Researcher: The target is tRNA-specific adenosine deaminase from the Terrabacteria group: MIDLIKNNPDHRFMKEALKEAGKSLATGDVPVGCVIVKDDKIIARGHNVREKSNSLFGHAEMIAIQKAVKKIGCWRLDECCLYVTLEPCAMCSGAMIQARIKRLVYGSREPKFGAHQSIINLFDAPFNHHVQVVAGVLEEESSRLLKDFFKKIRQQKSLNKTIDMI

The starting nanobody, numbered sequentially, is: QVQLVESGGGLVQAGGSLRLSCAASGSTFNILAMGWYRQAPGKQRELVAAITLNGIEVYGDFVKGRFTISRGNAKNTVYLQMNSLSVEDTAVYYCAATRVTRSLRIEQYWGQGTQVTVSS

A model of the two together, with the target as the first chain:
């Protein structure tokens, strides 16, 4: 029983998405990571590069979708599963629907921009394609990474106030 | 600010090992990740390995399990253990740290670099 949970493909691929999130931190962006899987193989990886690339479209999901489309040679990703560490925003959710992604798996909620069940639910809307959604996979690990990142932001902000008070 | 001091580079025969060290000093409390990049002549600088504040280890695809990054929290030090070295690993290796700046941006800081030369 425990070994089946440990070897769960969704957990395995979410761990890979977390490694991609680590790349975002290492290169100077908010830690969000994504992998796209077809036939139990990772065919594309992406991590957040919005600040590094100065691009609105520098979200982990957008990077990964673009790479997957290029690798397959087709805009349709209808046999692909997308794994992302953070609940997708409206832009990325729309891209998944347009790309015909079969299944979305995500880690932690995004209360400010999340388009699954936080701000809006684009995946329940009656579009001509339905994406199957699984939420909360490795949620604790994904949430901790983001929480600790924002803790460092708050610590620096507090230090700035102390320095400015002279 | 953060200052990064590298050590441990040098000449090694193919198949050999080296261990790089980097010590950070200054405002180290706001470091989000530390790691190593490398640059060979005529090539772009590329990520070798990094370790995040939460202990996530990331590696460049070319590493293929040969290198291991580790962190000594008490000393604000990162290590890169490089095994099974080949001529293609010849490069200048730079320590890097990613931190939150006073302007609340995320920026990278670099060491001076240490030469690694692998002879055949």
């Amino acid at each position: 029983m425990i070994d089946l949970i440990k070897n769960n493909p969704d957990h395995r691929f979410m761990k890979e998405a977390l490694k991609e999130a680590g790349k975002s931190l290492a290169t100077g962006d908010v830690p969000v990571g994504c992998v796209i899987v077809k036939d139990d193989k990772i065919i594309a990886r992406g991590h957040n590069v919005r600040e590094k690339s100065n691009s609105l479209f520098g979200h982990a999901e957008m990077i990964a979708i673009q790479k997957a489309v290029k690798k397959i040679g087709c805009w349709r990703l209808d046999e692909c599963c997308l794994y992302v560490t953070l609940e997708p925003c409206a832009m990325c959710s729309g891209a998944m629907i347009q790309a015909r992604i079969k299944r979305l798996v995500y880690g932690s909620r995004e209360p400010k921009f999340g388009a699954h069940q936080s701000i809006i639910n684009l995946f329940d809307a009656p579009f001509n394609h339905h994406v199957q959604v699984v939420a909360g996979v490795l949620e604790e690990e994904s949430s901790r990474l983001l929480k600790d990142f924002f803790k460092k932001i708050r610590q620096q902000k507090s230090l700035n106030k102390t320095i400015d008070m002279i | 600010q953060v200052q990064l001091v590298e050590s441990g580079g040098g000449l090694v025969q193919a198949g050999g090992s080296l261990r790089l060290s980097c010590a950070a000093s200054g405002s180290t409390f706001n470091i989000l990740a530390m790691g190593w990049y490398r640059q060979a002549p005529g090539k772009q600088r590329e990520l070798v390995a990094a370790i995040t504040l939460n202990g996530i280890e990331v590696y460049g695809d070319f590493v293929k399990g040969r290198f291991t990054i580790s962190r000594g929290n008490a000393k604000n030090t990162v290590y890169l253990q490089m095994n099974s070295l080949s001529v293609e690993d010849t490069a200048v290796y730079y320590c890097a740290a990613t931190r939150v700046t006073r302007s609340l941006r995320i920026e990278q800081y670099w060491g001076q670099g240490t030469q690694v030369t692998v002879s055949s």

Modeller: Every structure and every effect on binding here is computed rather than measured.

Researcher: What happens if the binder swaps asparagine 30 to serine and leucine 32 to valine in CDR1, plus arginine 102 to asparagine in CDR3?

Modeller: Computed binding goes down sharply. Originally, Asn30 hydrogen-bonds to target Gln156, Leu32 rests against target Leu25, Phe149 and Lys152, and Arg102 forms a salt bridge with target Asp164. The shorter replacements may not reach these partners, but no reliable pose emerges to show it.

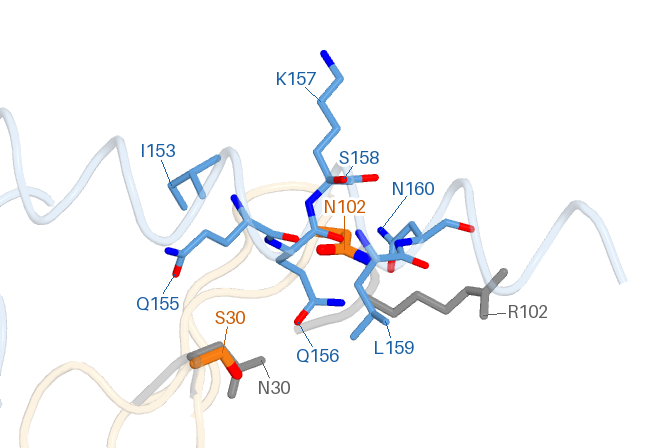
Arginine 102 to asparagine and asparagine 30 to serine, overlaid on the starting pose near target Gln156 and Asn160, with old side chains gray, new ones orange and target residues blue. Only one of the repeated predictions is pictured each time, with dashes for its possible hydrogen bonds; the text goes by what most predictions agree on, which may be fewer bonds.

Researcher: How about leucine 32 to histidine, tyrosine 59 to leucine and threonine 98 to serine, one in each binding loop?

Modeller: This candidate is predicted to bind far more weakly than the start, and its placement is uncertain. Polar histidine may suit Leu32's greasy patch poorly. Tyr59 only grazes target Lys23, and serine could in principle keep Thr98's hydrogen bond to the backbone of target Ala26.

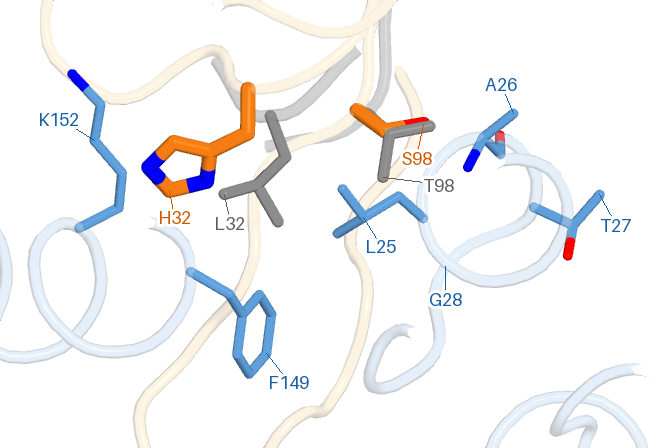
Leucine 32 to histidine and threonine 98 to serine, overlaid on the starting pose near target Ala26 and Phe149.

Researcher: And phenylalanine 29 to glycine, arginine 102 to lysine and leucine 104 to arginine?

Modeller: Predicted binding is much worse, with no dependable structure. Glycine removes the CDR1 ring that lies against target Gln155, Gln156 and Leu159. Lysine keeps position 102 positive, but Arg104 brings a possibly repulsive charge to where leucine meets target Lys157.

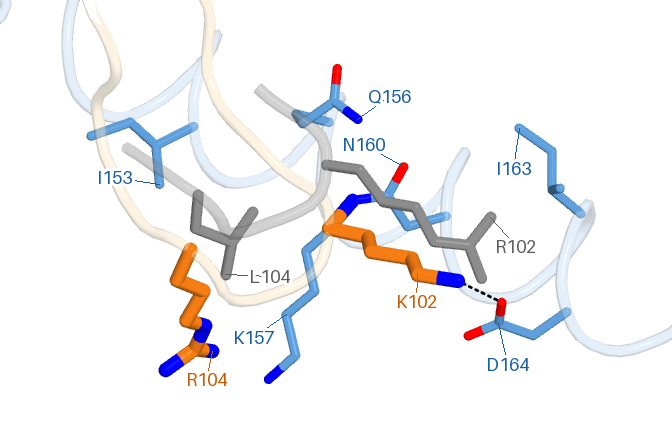
Arginine 102 to lysine and leucine 104 to arginine, with target Lys157 and Asp164.

Researcher: Within CDR3, what of threonine 101 to glutamate, arginine 102 to tryptophan and leucine 104 to glutamate?

Modeller: Computed binding goes far down. Thr101 has little contact to lose, but tryptophan cannot replace Arg102's charge pairing with target Asp164. Glutamate might seem a match for target Lys157, yet it sacrifices Leu104's nonpolar surface. The new contacts are unresolved.

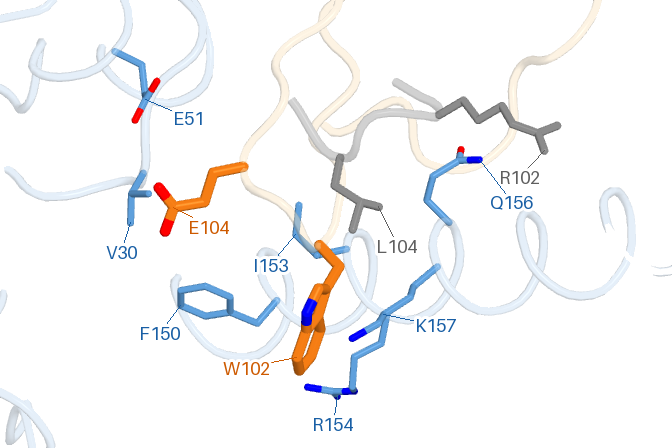
Arginine 102 to tryptophan and leucine 104 to glutamate, superimposed on the starting pose near target Ile153 and Lys157.

Researcher: Suppose the swaps are threonine 101 to arginine and arginine 102 to tyrosine.

Modeller: That pair is predicted to bind much worse. Tyrosine gives up the charge facing target Asp164, and an arginine one position earlier, where threonine merely brushes target Gln156, apparently cannot compensate. Without a trustworthy pose, that remains an inference.

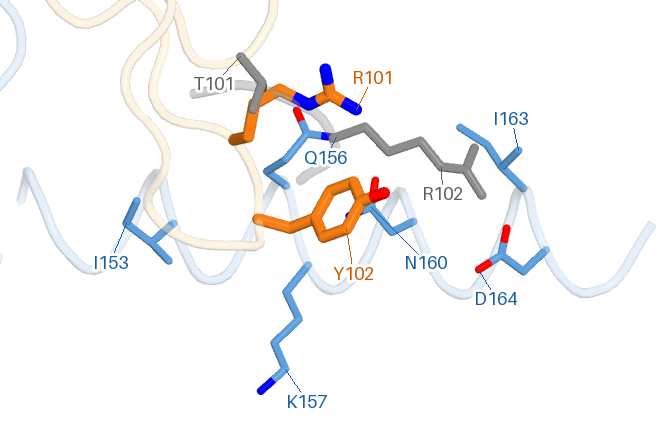
Arginine 102 to tyrosine and threonine 101 to arginine, placed on the starting pose near target Gln156 and Asp164.

Researcher: What about valine 100 to leucine, leucine 104 to glutamate and isoleucine 106 to glycine?

Modeller: Computed binding drops steeply, leaving no clear arrangement. These CDR3 residues supply nonpolar contact: Val100 around target Ile153, Leu104 along target Gln156 and Lys157, and Ile106 against target Gly28, Asp29 and Phe149. Crowding, added charge or a cavity could each contribute.

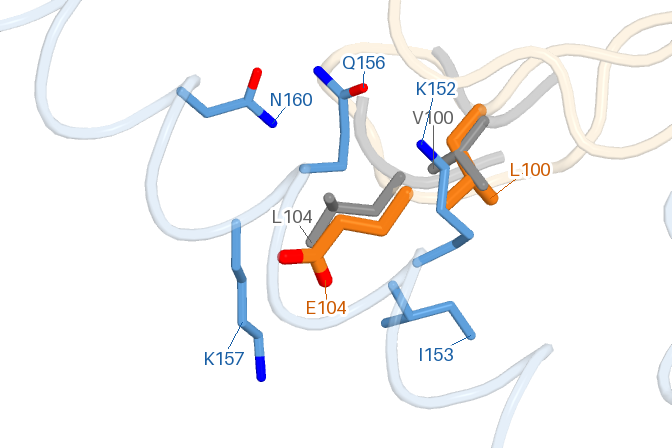
Valine 100 to leucine and leucine 104 to glutamate, with target Ile153 and Lys157.

Researcher: And asparagine 54 to threonine in CDR2, with isoleucine 106 to leucine?

Modeller: The candidate is predicted to bind far more weakly. Asn54 touches target Leu145 and hydrogen-bonds to target Asp148, which threonine may not reach. Leucine moves the branch point beside target Phe149. With the pose unsettled, the contacts don't explain so large a loss.

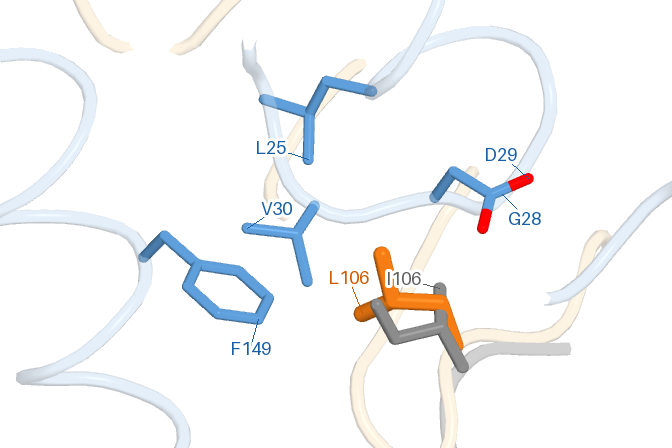
Isoleucine 106 to leucine, with target Gly28, Asp29 and Phe149.

Researcher: What follows from threonine 52 to valine, threonine 101 to glycine and isoleucine 106 to proline?

Modeller: Computed binding goes up, and this becomes the current lead. In CDR2, Val52 meets target Gly22 and Leu25 as threonine does, but a methyl replacing the hydroxyl plausibly suits that nonpolar surface. Gly101 still skims target Gln156, while Pro106 keeps target Gly28 and Phe149 and leaves Asp29. Nearby, binder Asn30 gains a hydrogen bond to the backbone of target Lys152, binder Leu53 takes over from Leu32 against target Leu25, and binder Asn54 loses some packing. No swap can be credited alone.

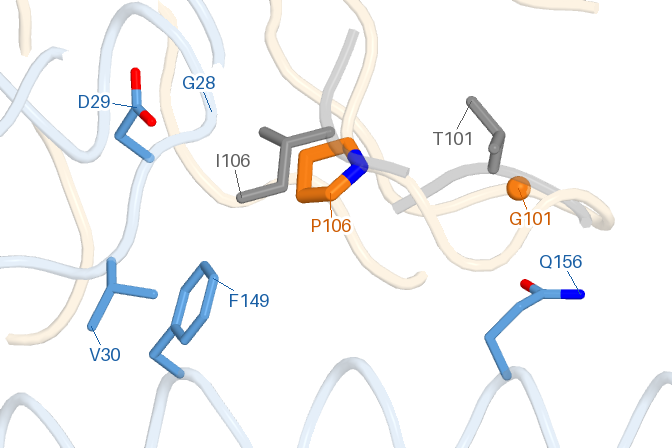
Isoleucine 106 to proline and threonine 101 to glycine, with target Gly28, Phe149 and Gln156.

Researcher: On that lead, what about glycine 101 to threonine, proline 106 to leucine and glutamine 108 to arginine?

Modeller: Predicted binding is about the same, so the lead stays. Thr101 remains peripheral, and Leu106 reaches target Asp29. Arg108 still touches target Thr27, but loses glutamine's hydrogen bond to target Ala26 and approaches the like charge of target Lys52. Gains and losses may cancel. Leucine's acceptance here hints that Thr54 is the larger problem in the earlier pair.

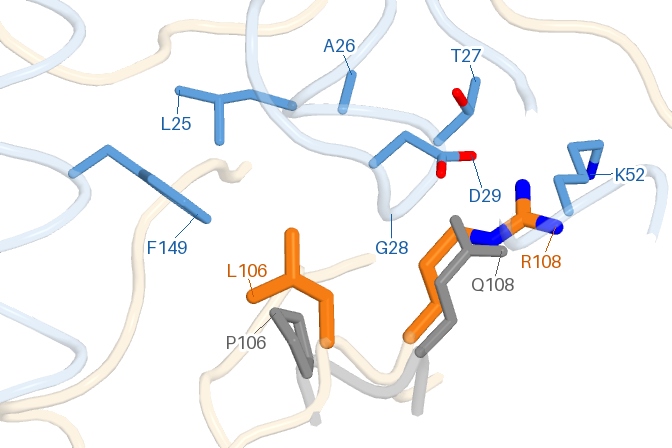
Proline 106 to leucine and glutamine 108 to arginine, with target Ala26, Asp29 and Lys52.

Researcher: How do asparagine 30 to tryptophan, isoleucine 56 to alanine and threonine 98 to valine fare?

Modeller: They send computed binding far down, with no credible pose. Tryptophan may be too bulky for Asn30's polar site, alanine trims the CDR2 contact with target Leu145, and valine lacks the hydroxyl that Thr98 offers target Ala26.

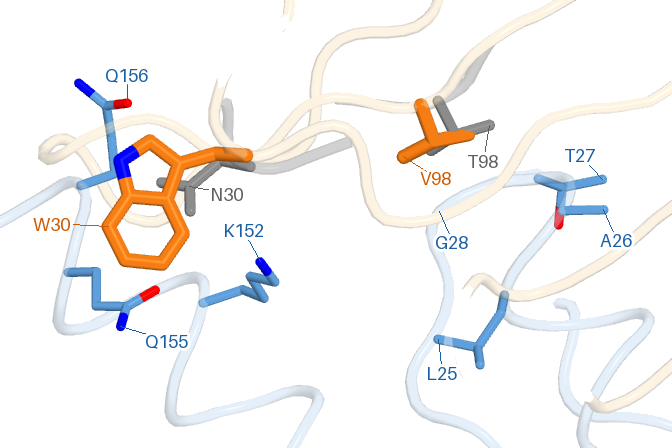
Asparagine 30 to tryptophan and threonine 98 to valine, overlaid on the lead's pose near target Ala26 and Gln156.

Researcher: And asparagine 30 to serine, isoleucine 31 to tryptophan and leucine 104 to isoleucine?

Modeller: This one is predicted to bind worse. Ser30 still hydrogen-bonds with target Lys152 and Gln156, though differently, and Trp31, like isoleucine, hardly engages. Ile104 loses most of leucine's contact with target Gln156 and Lys157, and binder Val52, Ile56 and Val58 also shed contacts, suggesting a looser fit overall.

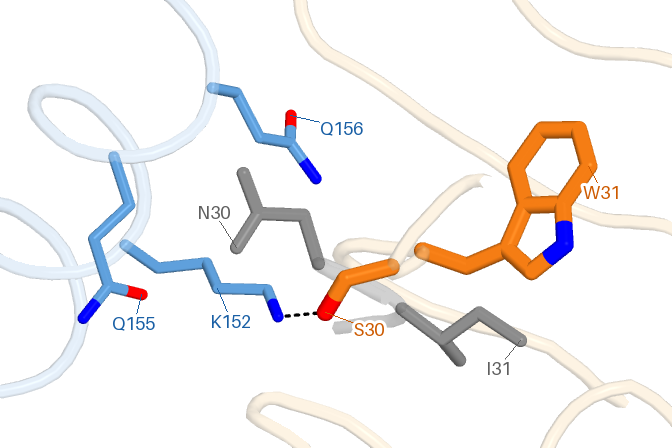
Asparagine 30 to serine and isoleucine 31 to tryptophan, with target Lys152 and Gln156.

Researcher: What of asparagine 30 to glutamate, leucine 32 to methionine and valine 58 to tyrosine?

Modeller: Binding is predicted to be much weaker, and the geometry is uncertain. Glutamate's side chain cannot donate Asn30's hydrogen bond to the target backbone. Methionine is floppier than leucine against target Phe149, and tyrosine may crowd the target helix where Val58 meets Lys19, Gly22 and Lys23.

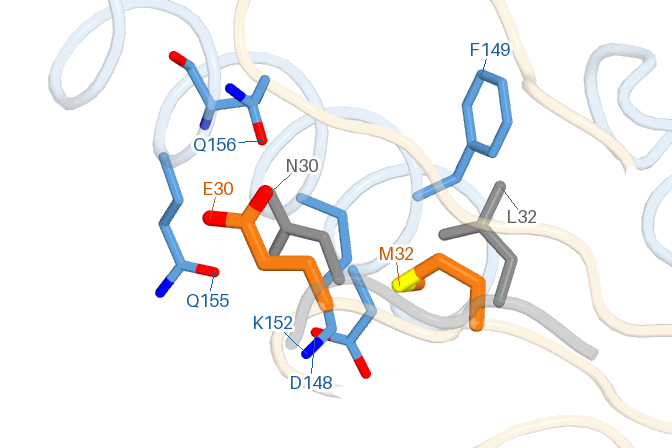
Asparagine 30 to glutamate and leucine 32 to methionine, superimposed on the lead's pose near target Phe149 and Lys152.

Researcher: How about asparagine 54 to leucine and arginine 99 to valine?

Modeller: The candidate is predicted to bind more tightly and becomes the current lead. Position 54 trades its hydrogen bond with target Asp148 for contact with target Arg144 and Leu145, whose hydrocarbon portions plausibly welcome leucine. In CDR3, Arg99 only grazes target Gln156 and Val99 makes no lasting contact, though it could help through loop shape.

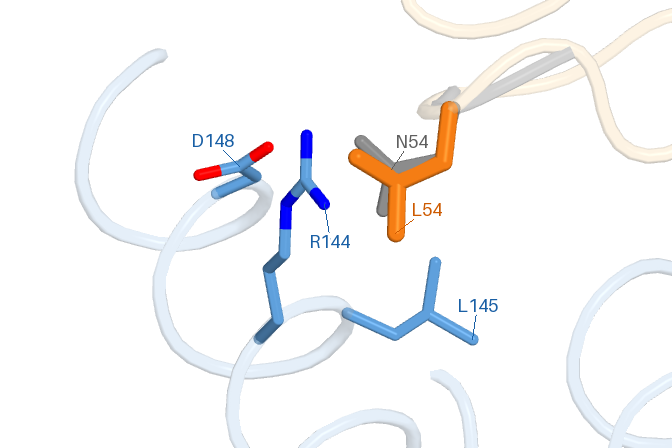
Asparagine 54 to leucine, with target Arg144, Leu145 and Asp148.

Researcher: From there, what do valine 100 to asparagine and leucine 104 to asparagine do?

Modeller: Computed binding goes down heavily, and no firm pose remains. Val100 lies against target Ile153 and Gln156, and Leu104 against target Gln156 and Lys157. Burying amides there probably costs their bonds to water without adequate return.

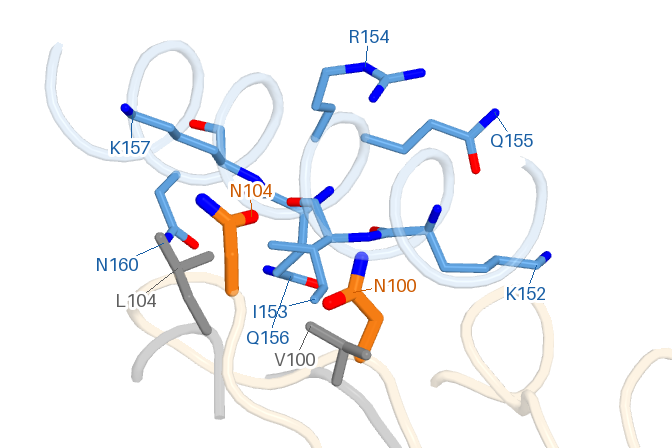
Valine 100 to asparagine and leucine 104 to asparagine, placed on the lead's pose near target Ile153 and Lys157.

Researcher: And alanine 33 to isoleucine, valine 58 to isoleucine and valine 100 to tyrosine?

Modeller: That combination is predicted to bind far worse. Each swap enlarges a residue already in contact: Ala33 with target Ala26, Val58 with target Gly22 and Lys23, and Val100 with target Ile153. Overcrowding is plausible, although the new contacts cannot be established.

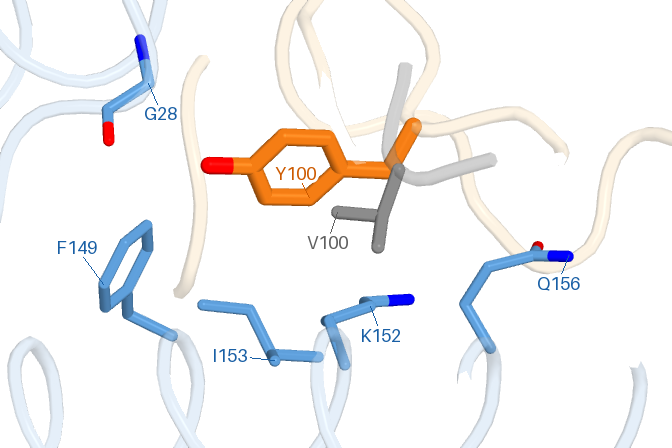
Valine 100 to tyrosine, with target Phe149, Ile153 and Gln156.

Researcher: In CDR2, what about leucine 53 to aspartate and tyrosine 59 to leucine?

Modeller: Computed binding goes down. Asp53 gains a salt bridge with target Lys152, but loses leucine's contact with target Leu25 and Phe149 and sits beside the negative target Asp148, probably a poor trade. Leu59 loses tyrosine's faint touch on target Lys23, and binder Asp61's salt bridge to that lysine disappears too.

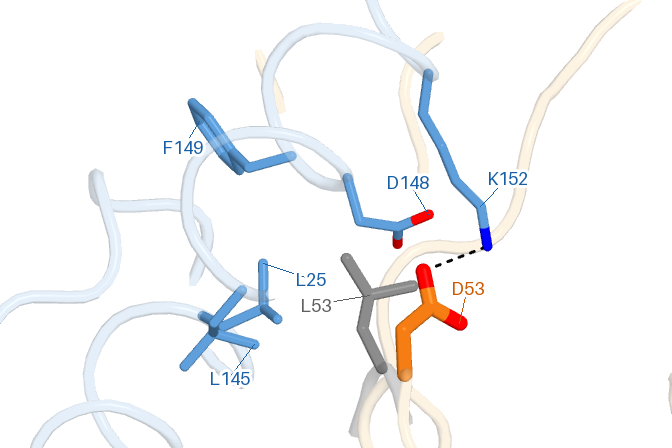
Leucine 53 to aspartate, with target Leu25, Asp148, Phe149 and Lys152.

Researcher: What happens with leucine 54 to asparagine, glycine 101 to threonine and leucine 104 to glycine?

Modeller: It is predicted to bind much more weakly. Asn54 recovers the hydrogen bond to target Asp148 but leaves target Arg144 and Leu145. Gly104 has no side chain to cover target Gln156 and Lys157, while position 101 stays marginal. Losing the leucines' packing is the likely cause.

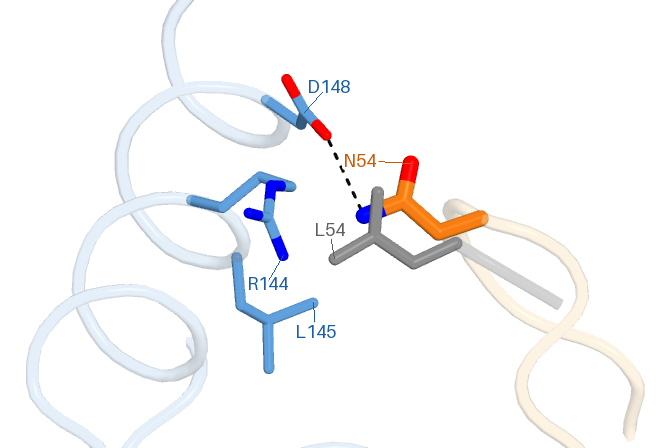
Leucine 54 to asparagine, with target Arg144, Leu145 and Asp148.

Researcher: Which design comes out best overall?

Modeller: The one carrying threonine 52 to valine, asparagine 54 to leucine, arginine 99 to valine, threonine 101 to glycine and isoleucine 106 to proline. It is predicted to bind far better than the start: QVQLVESGGGLVQAGGSLRLSCAASGSTFNILAMGWYRQAPGKQRELVAAIVLLGIEVYGDFVKGRFTISRGNAKNTVYLQMNSLSVEDTAVYYCAATVVGRSLRPEQYWGQGTQVTVSS

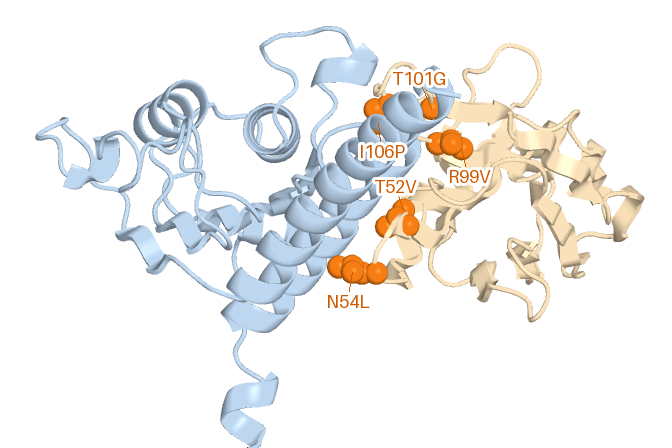
The final complex, with the target pale blue, the binder pale orange and the changed side chains as orange spheres.

Researcher: So what does this target want from a binder?

Modeller: The predictions favor closely fitted nonpolar side chains against its helices. In CDR2, that means Val52 and Leu53 around target Leu25, with Leu54 and Ile56 at target Leu145. Binder Phe29, Leu32, Val100 and Leu104 cover the target stretch from Phe149 to Leu159, and position 106 appears to accept proline, isoleucine or leucine.

They also favor keeping the binder's polar anchors: Asn30 to target Lys152 and Gln156, Tyr37 and Thr98 to the backbone of target Ala26, Asp61 to target Lys23, and Arg102 to target Asp164.

They disfavor extra bulk at binder positions 33, 58 and 100, polar or charged replacements at 32, 53, 100 and 104, and removing the side chains at 29 or 104. Because every candidate combines swaps, these preferences for individual positions remain inferences.